Student: How does a small helical protein grip a surface where methionines and aromatic rings lie among lysines and polar groups? That is the problem posed by the strands and loops of this target, a TfoX N-terminal domain-containing protein from Alphaproteobacteria.

The target sequence is: MAPSASYLDYIKDLFSPFGEITVRKMFGGAGVYCDGAIFAICGDDDVWFKVDDVSRPEFEEAGLHPFEVEMNGKTGTMSYYNAPEDIFDDNDALRHWTGLALAASARAKKPAKKTKKKANKAKA

The starting design, a 64-residue minibinder, is: NRVPTPNDILFILAVVVADGDPGDLDPKILNEAIRSYRRNRSKMSPEEQRIGDELVRRVERMRQ

Folding the sequences together gives this model.
């Protein structure tokens, strides 16, 4: 379901301590940007944090799972994991998990991490 | 579960473009998203068509 304007305003306020937050509607969902870089996506009542090979183990250990994409009966995942519910009412959780997403977003802007490229080549 | 809507297709493409890297999304799934966009394009509004065409163009350039 597409997010309501009031939910997007709430999301923008929630993340406002971390920088210049913009929320951009993306048809069936929205992207959440900090200082011009995407770090999360959201639908009508959820948040999914950007994840990479560095942060993935912590999300996995917490029992969180990636956003699933379904096309014509085929499924795959995007590298965005559901946020723990604690982020909505615990500032320490919010800072921790958002920090991981912002770090992943920052790493994605720089070609310094060979681990992700090497892993992708191994899969090909 | 339900048949993907034009909004679902465009959302997936938009996130890939915003991320700047097809990332961990399976290339076969991304190809299917592009094909599904093209298949459903005629049922979309002119604005959705304009944006979707641009998203597909950008995704295809990222994969070159």
């Amino acid at each position: 379901m597409a997010p309501s304007a009031s939910y997007l305003d709430y999301i923008k306020d929630l993340f406002s301590p971390f920088g210049e937050i913009t929320v951009r509607k993306m048809f069936g969902g929205a992207g959440v940007y900090c200082d011009g870089a995407i770090f999360a996506i959201c639908g009508d009542d959820d948040v999914w944090f950007k994840v990479d090979d560095v942060s993935r183990p912590e999300f996995e250990e917490a029992g969180l799972h990636p956003f699933e994409v379904e096309m014509n009966g085929k499924t795959g995942t995007m590298s965005y994991y559901n946020a723990p519910e604690d982020i909505f009412d615990d500032n320490d959780a919010l800072r921790h998990w958002t920090g991981l997403a912002l770090a992943a977003s920052a790493r994605a802007k720089k070609p310094a991490k060979k681990t992700k490229k090497k892993a992708n080549k191994a899969k090909a | 579960n339900r048949v993907p809507t034009p909004n679902d297709i465009l959302f997936i493409l938009a996130v890939v473009v915003a991320d700047g890297d097809p990332g961990d999304l399976d290339p076969k799934i991304l190809n299917e998203a592009i094909r599904s966009y093209r298949r459903n394009r005629s049922k979309m509004s002119p604005e959705e068509q304009r944006i979707g065409d641009e998203l597909v163009r950008r995704v295809e350039r990222m994969r070159q």

Tutor: Every structure and every effect on binding here is computed rather than measured. Each design is made from the best one so far, the reference, and compared with it. Substitutions are always in the binder.

Student: In helix 1, Leu10 rests on the target's Phe27, and Ala18 on its Tyr33 and Ile38. How does binding shift, if at all, with Leu10 to Phe plus Ala18 to Leu?

Tutor: Predicted binding shifts sharply downward, so the reference stays. No reliable bound arrangement emerges, leaving no new contacts to read. Both side chains grow, which suggests crowding, but neither can be blamed alone.

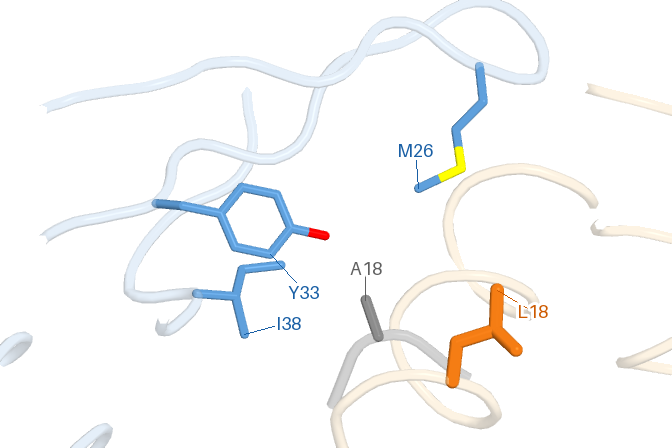
Ala18 to Leu, with the old side chain in gray, the new one in orange, and target Met26, Tyr33 and Ile38 in blue. The close-ups each come from a single predicted structure, whose polar contacts are dashed; only those that persist from model to model count as bonds in the text.

Student: Good or bad for binding: Ala18 to Ile alone, at that same spot against target Tyr33 and Ile38?

Tutor: Bad, by the prediction, and it is set aside. Ile18 keeps target Ile38 and trades Tyr33 for Met26, while the binder's Ala14 loses its own contact with Met26. A bulky, branched side chain here may disturb how the helix sits.

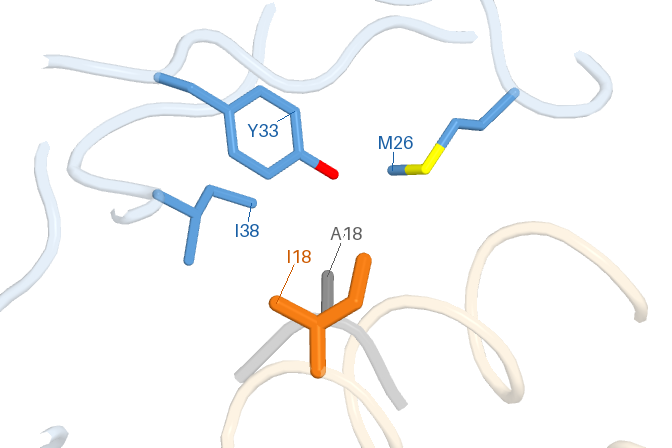
Ala18 to Ile, with target Met26, Tyr33 and Ile38.

Student: Asn7 in helix 1 lies against target Phe27. Would you keep Asn7 to Glu or drop it?

Tutor: Either way; predicted binding hardly moves, and the reference retains Asn7. Glu7 lies against the same ring, so this contact seems to tolerate either an amide or an acid.

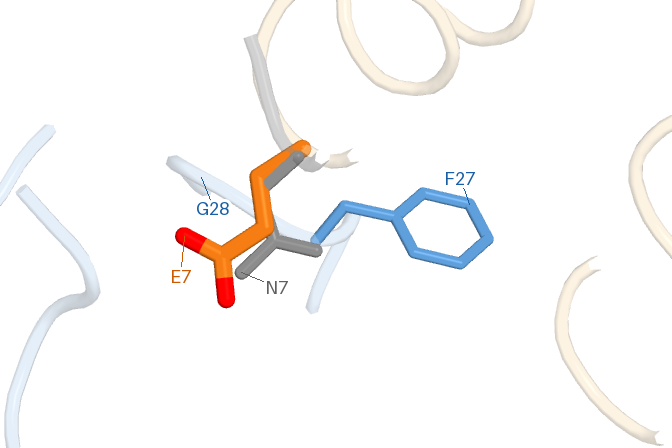
Asn7 to Glu, with target Phe27 and Gly28.

Student: Arg41 in helix 2 and Arg58 in helix 3 have no lasting contact with the target. Does Arg41 to Phe with Arg58 to Ala outperform the reference?

Tutor: No, computed performance is on par, and neither is carried forward. The new residues also stay off the target, which probably explains the result, although the binder's Glu48 now meets target Phe27.

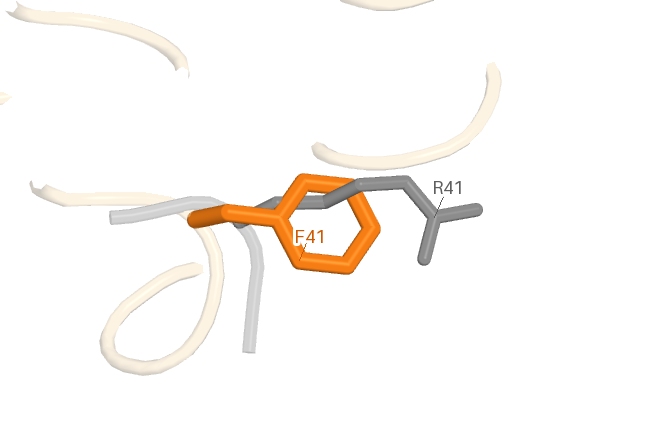
Arg41 to Phe, with no target residue near enough to be drawn.

Student: Ile12 in helix 1 sits against target Val69 and Met71. Is Ile12 to Pro likely to hurt the interaction?

Tutor: No, it is predicted to help greatly, and this design becomes the reference. Pro12 only grazes target Val69, Met71 and Met78. The gains appear in the binder's loop: Asp24 forms a salt bridge with target Lys50 and a backbone-to-backbone hydrogen bond with Ser79, and binder Asp26 meets target Gly76.

Proline usually strains a helix because it lacks a backbone amide hydrogen. Here its compact ring, or a slight bend, may let the following loop settle against the target.

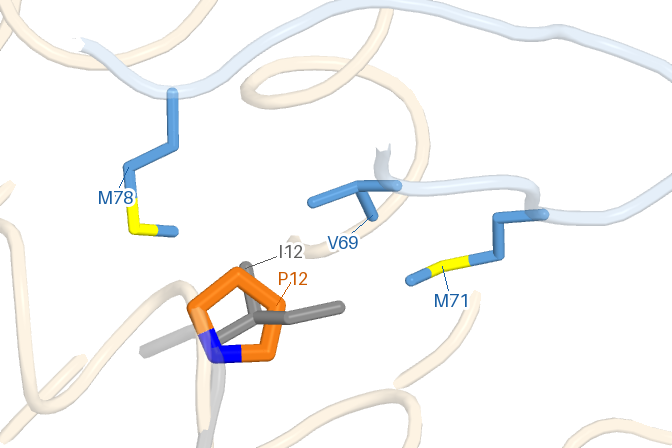
Ile12 to Pro, with target Val69, Met71 and Met78.

Student: Glu32 in helix 2 touches target Met71, hydrogen-bonds to Asn72 and forms a salt bridge with Lys74. Which way, if any, does binding move with Glu32 to Leu?

Tutor: It moves downward in the model, so Glu32 stays. Leu32 touches target Met71 and Lys74 but makes neither polar bond, and packing around the binder's Ala18 and Asp19 rearranges. A purely greasy side chain may be a poor match for this partly polar patch.

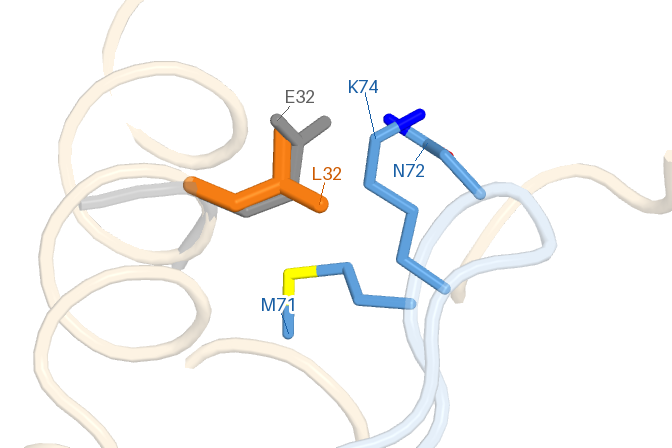
Glu32 to Leu, with target Met71, Asn72 and Lys74.

Student: Asp8 in helix 1 just brushes target Met71, as Leu55 in helix 3 does target Phe27. Is Asp8 to Glu with Leu55 to Met good or bad for binding?

Tutor: Good, as modelled, and both enter the reference. Glu8 still only brushes Met71, whereas Met55 settles against Phe27; binder Val15 loses target Ile41. Methionine's flexible, sulfur-bearing chain suits aromatic rings and is a plausible cause, but the two substitutions are not tested apart.

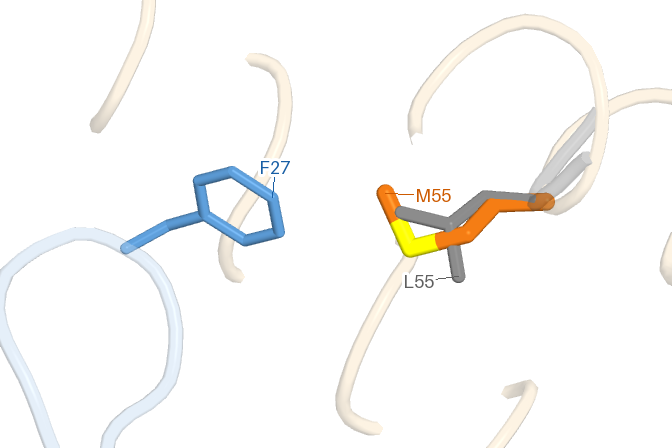
Leu55 to Met, with target Phe27.

Student: Asp19 in helix 1 forms a salt bridge with target Lys50, and both touches and hydrogen-bonds to Tyr80. Keep or drop Asp19 to Lys?

Tutor: Drop it; predicted binding suffers severely. The binder can no longer be placed with confidence, so the reason must be inferred from the old contacts. Reversing the charge would put two lysines together and remove the acceptor for the tyrosine's hydroxyl.

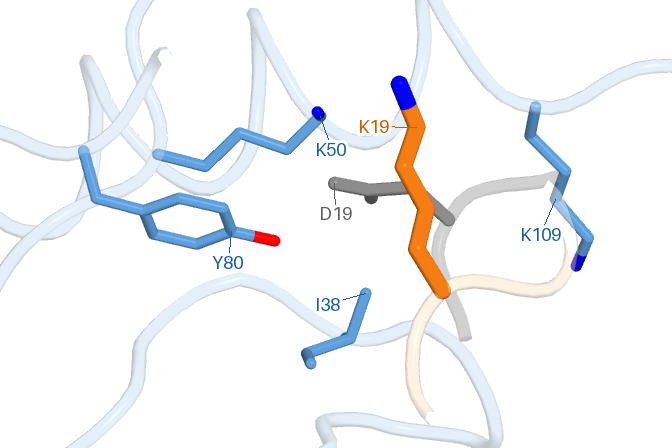
Asp19 to Lys, with target Ile38, Lys50, Tyr80 and Lys109.

Student: Asp24 in the loop also pairs with target Lys50, and its backbone bonds to that of Ser79. Would Asp24 to Ala outperform the reference?

Tutor: Yes, it does in the prediction, and it becomes the new reference. Ala24 gives up the salt bridge but keeps the backbone bond, which needs no particular side chain. Binder Phe11 and Pro12 gain target Met78, and Val15 regains target Ile41, while binder Pro4 and Ala18 lose target Met71 and Ile38, respectively.

With binder Asp19 already serving Lys50, a second acid may not repay the cost of shedding its water.

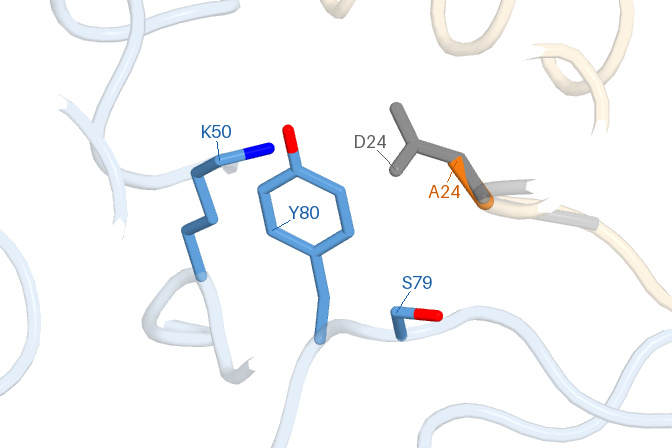
Asp24 to Ala, with target Lys50, Ser79 and Tyr80.

Student: Leu25 in the loop lies on target Val69 and Met78, and Glu32 still engages target Met71, Asn72 and Lys74. Would Leu25 to Glu with Glu32 to Tyr hurt the interaction?

Tutor: Yes, it is expected to hurt badly, and the reference stands. Glu25 keeps target Met78 and hydrogen-bonds to Ser79 but leaves Val69, while Tyr32 retains only target Met71. Binder Ala24 swaps its backbone-to-backbone bond with Ser79 for a different hydrogen bond to that residue. The new polar bonds apparently cannot replace what is lost, though either substitution could be responsible.

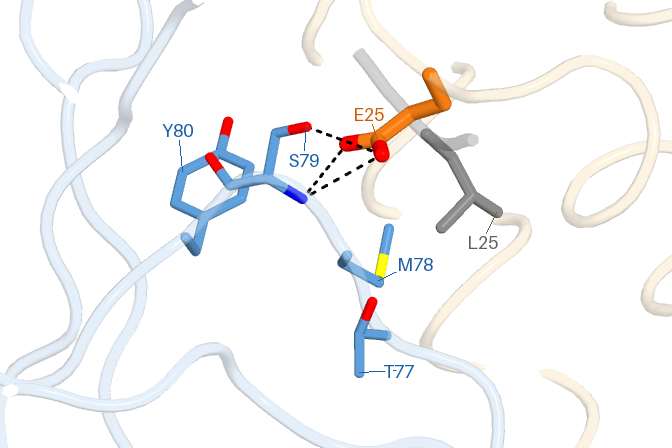
Leu25 to Glu, with the old binder laid onto the new pose beside target Thr77, Met78, Ser79 and Tyr80.

Student: Phe11 in helix 1 contacts target Met26, Phe27, Gly29, Ile41, Phe67 and Met78. Ile29 in helix 2 contacts target Val69, Lys74, Thr75 and Gly76. How does binding respond to Phe11 to Ile with Ile29 to Tyr?

Tutor: Predicted binding falls, so neither is kept. Ile11 reaches only target Phe27, Gly28 and Phe67. Tyr29 gains a hydrogen bond to the backbone of target Thr75 but loses Val69, as does binder Leu25. Isoleucine probably underfills the space the ring occupies, although the tyrosine may share the blame.

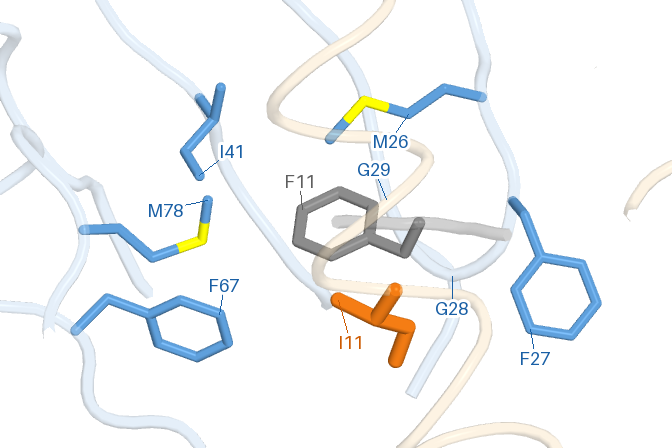
Phe11 to Ile, with target Met26, Phe27, Gly28, Gly29, Ile41, Phe67 and Met78.

Student: Ile9 in helix 1 now only skims target Met71. Good or bad: Ile9 to Val?

Tutor: Neither, in the computed complex, so Ile9 remains. Val9 skims the same methionine, and binder Pro12 picks up target Val69. So marginal a contact seems not to miss one carbon.

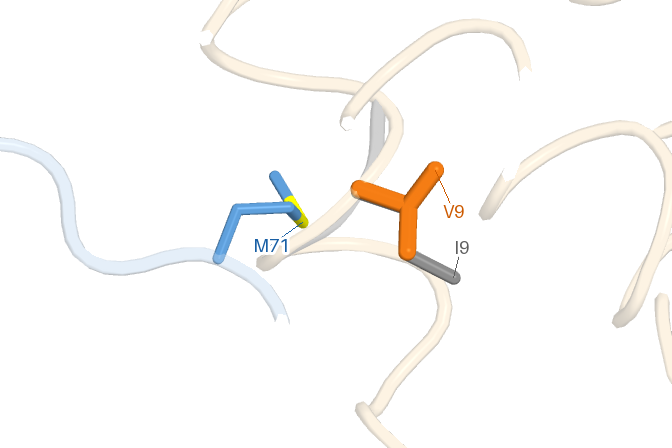
Ile9 to Val, with target Met71.

Student: In helix 2, Ala33 rests on target Met71, and Arg39 scarcely reaches target Asn72. Would you keep Ala33 to Leu with Arg39 to Gln?

Tutor: Either way; modelled binding is about level, and the reference is unchanged. Leu33 adds target Val69, while Gln39 stays at the fringe of Asn72. Binder Pro4 and Ile9 gain target Met71, but Phe11 and Pro12 lose target Met78, so gains and losses may cancel.

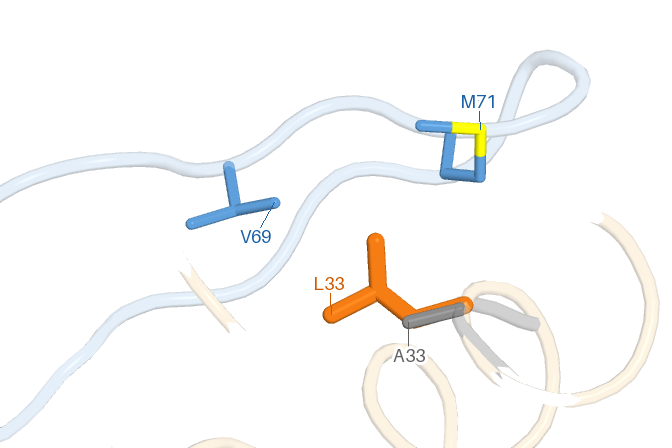
Ala33 to Leu, with target Val69 and Met71.

Student: Starting again from Ala33 on target Met71, does Ala33 to Ile alone outperform the reference?

Tutor: No, it is predicted to be on par, and Ala33 stays. Ile33 still contacts Met71. Binder Pro4 gains that methionine and Pro12 gains target Val69, while Phe11 loses target Met78. Position 33 appears to accept extra bulk without rewarding it.

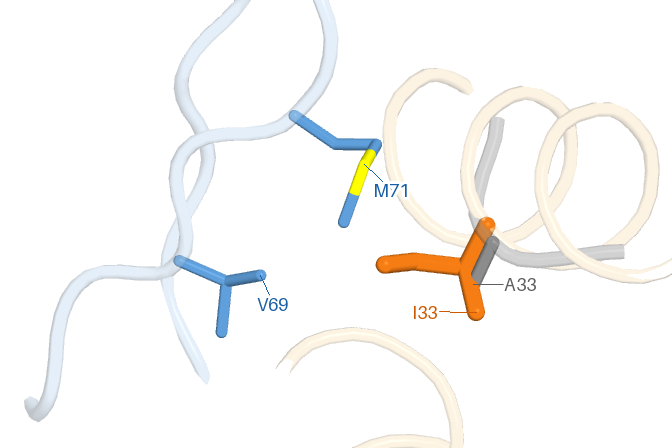
Ala33 to Ile, with target Val69 and Met71.

Student: Asn7 and Leu10 in helix 1 both lean on target Phe27. Is Asn7 to Leu with Leu10 to Glu likely to hurt?

Tutor: Yes, the predicted loss is large, and both are left behind. The new residues still touch Phe27, but binder Phe11 loses target Met26, Gly29 and Ile41. A charge at position 10 may unseat the neighboring ring from its nonpolar surroundings, though a contribution from Leu7 cannot be excluded.

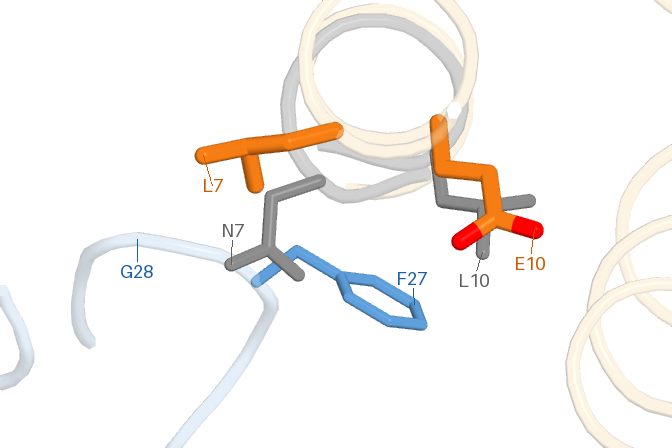
Asn7 to Leu and Leu10 to Glu, with target Phe27 and Gly28.

Student: Given Glu32's contact with target Met71, hydrogen bond to Asn72 and salt bridge with Lys74, how does binding shift, if at all, with Glu32 to Arg?

Tutor: It doesn't shift appreciably in the prediction, so Glu32 is retained. Arg32 touches target Met71 and Lys74 without either polar bond, suggesting those bonds are dispensable. Leucine makes the same contacts and fares worse, so these contacts don't explain the difference. Perhaps a long side chain with a water-friendly tip is what matters.

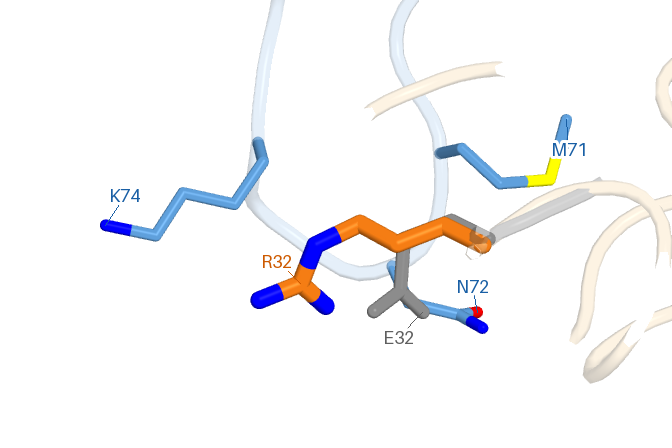
Glu32 to Arg, with target Met71, Asn72 and Lys74.

Student: Which design comes out best overall?

Tutor: The one carrying Asp8 to Glu, Ile12 to Pro, Asp24 to Ala and Leu55 to Met. Its predicted binding is far better than the starting design's, and its interface is modelled with confidence.

Its sequence is: NRVPTPNEILFPLAVVVADGDPGALDPKILNEAIRSYRRNRSKMSPEEQRIGDEMVRRVERMRQ

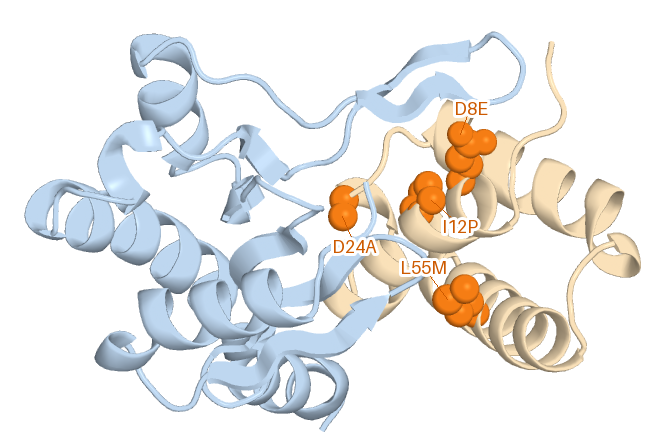
The whole final complex, with the target in pale blue, the binder in pale orange and side chains that differ from the start as orange spheres.

Student: So what does this target want from a binder?

Tutor: The predictions favor a nonpolar center. The binder's aromatic Phe11 spans the target surface from Met26 and Phe27 to Phe67 and Met78. Binder Val15, Leu25 and Ile29 extend that packing across the strands, while Leu10, Ile51 and Met55 gather around target Phe27.

They also favor proline over isoleucine at binder position 12, an acid at 19 facing target Lys50 and Tyr80, and small residues at 18 and 24, with the loop backbone bonded to target Thr77 and Ser79. Position 32 does well with a long polar side chain of either charge, and 9 and 33 tolerate the nonpolar alternatives tried.

They disfavor bulk at 18, a positive charge at 19 and leucine at 32. On the less certain evidence of paired substitutions, they also argue against acids at 10 or 25 and against giving up the ring at 11.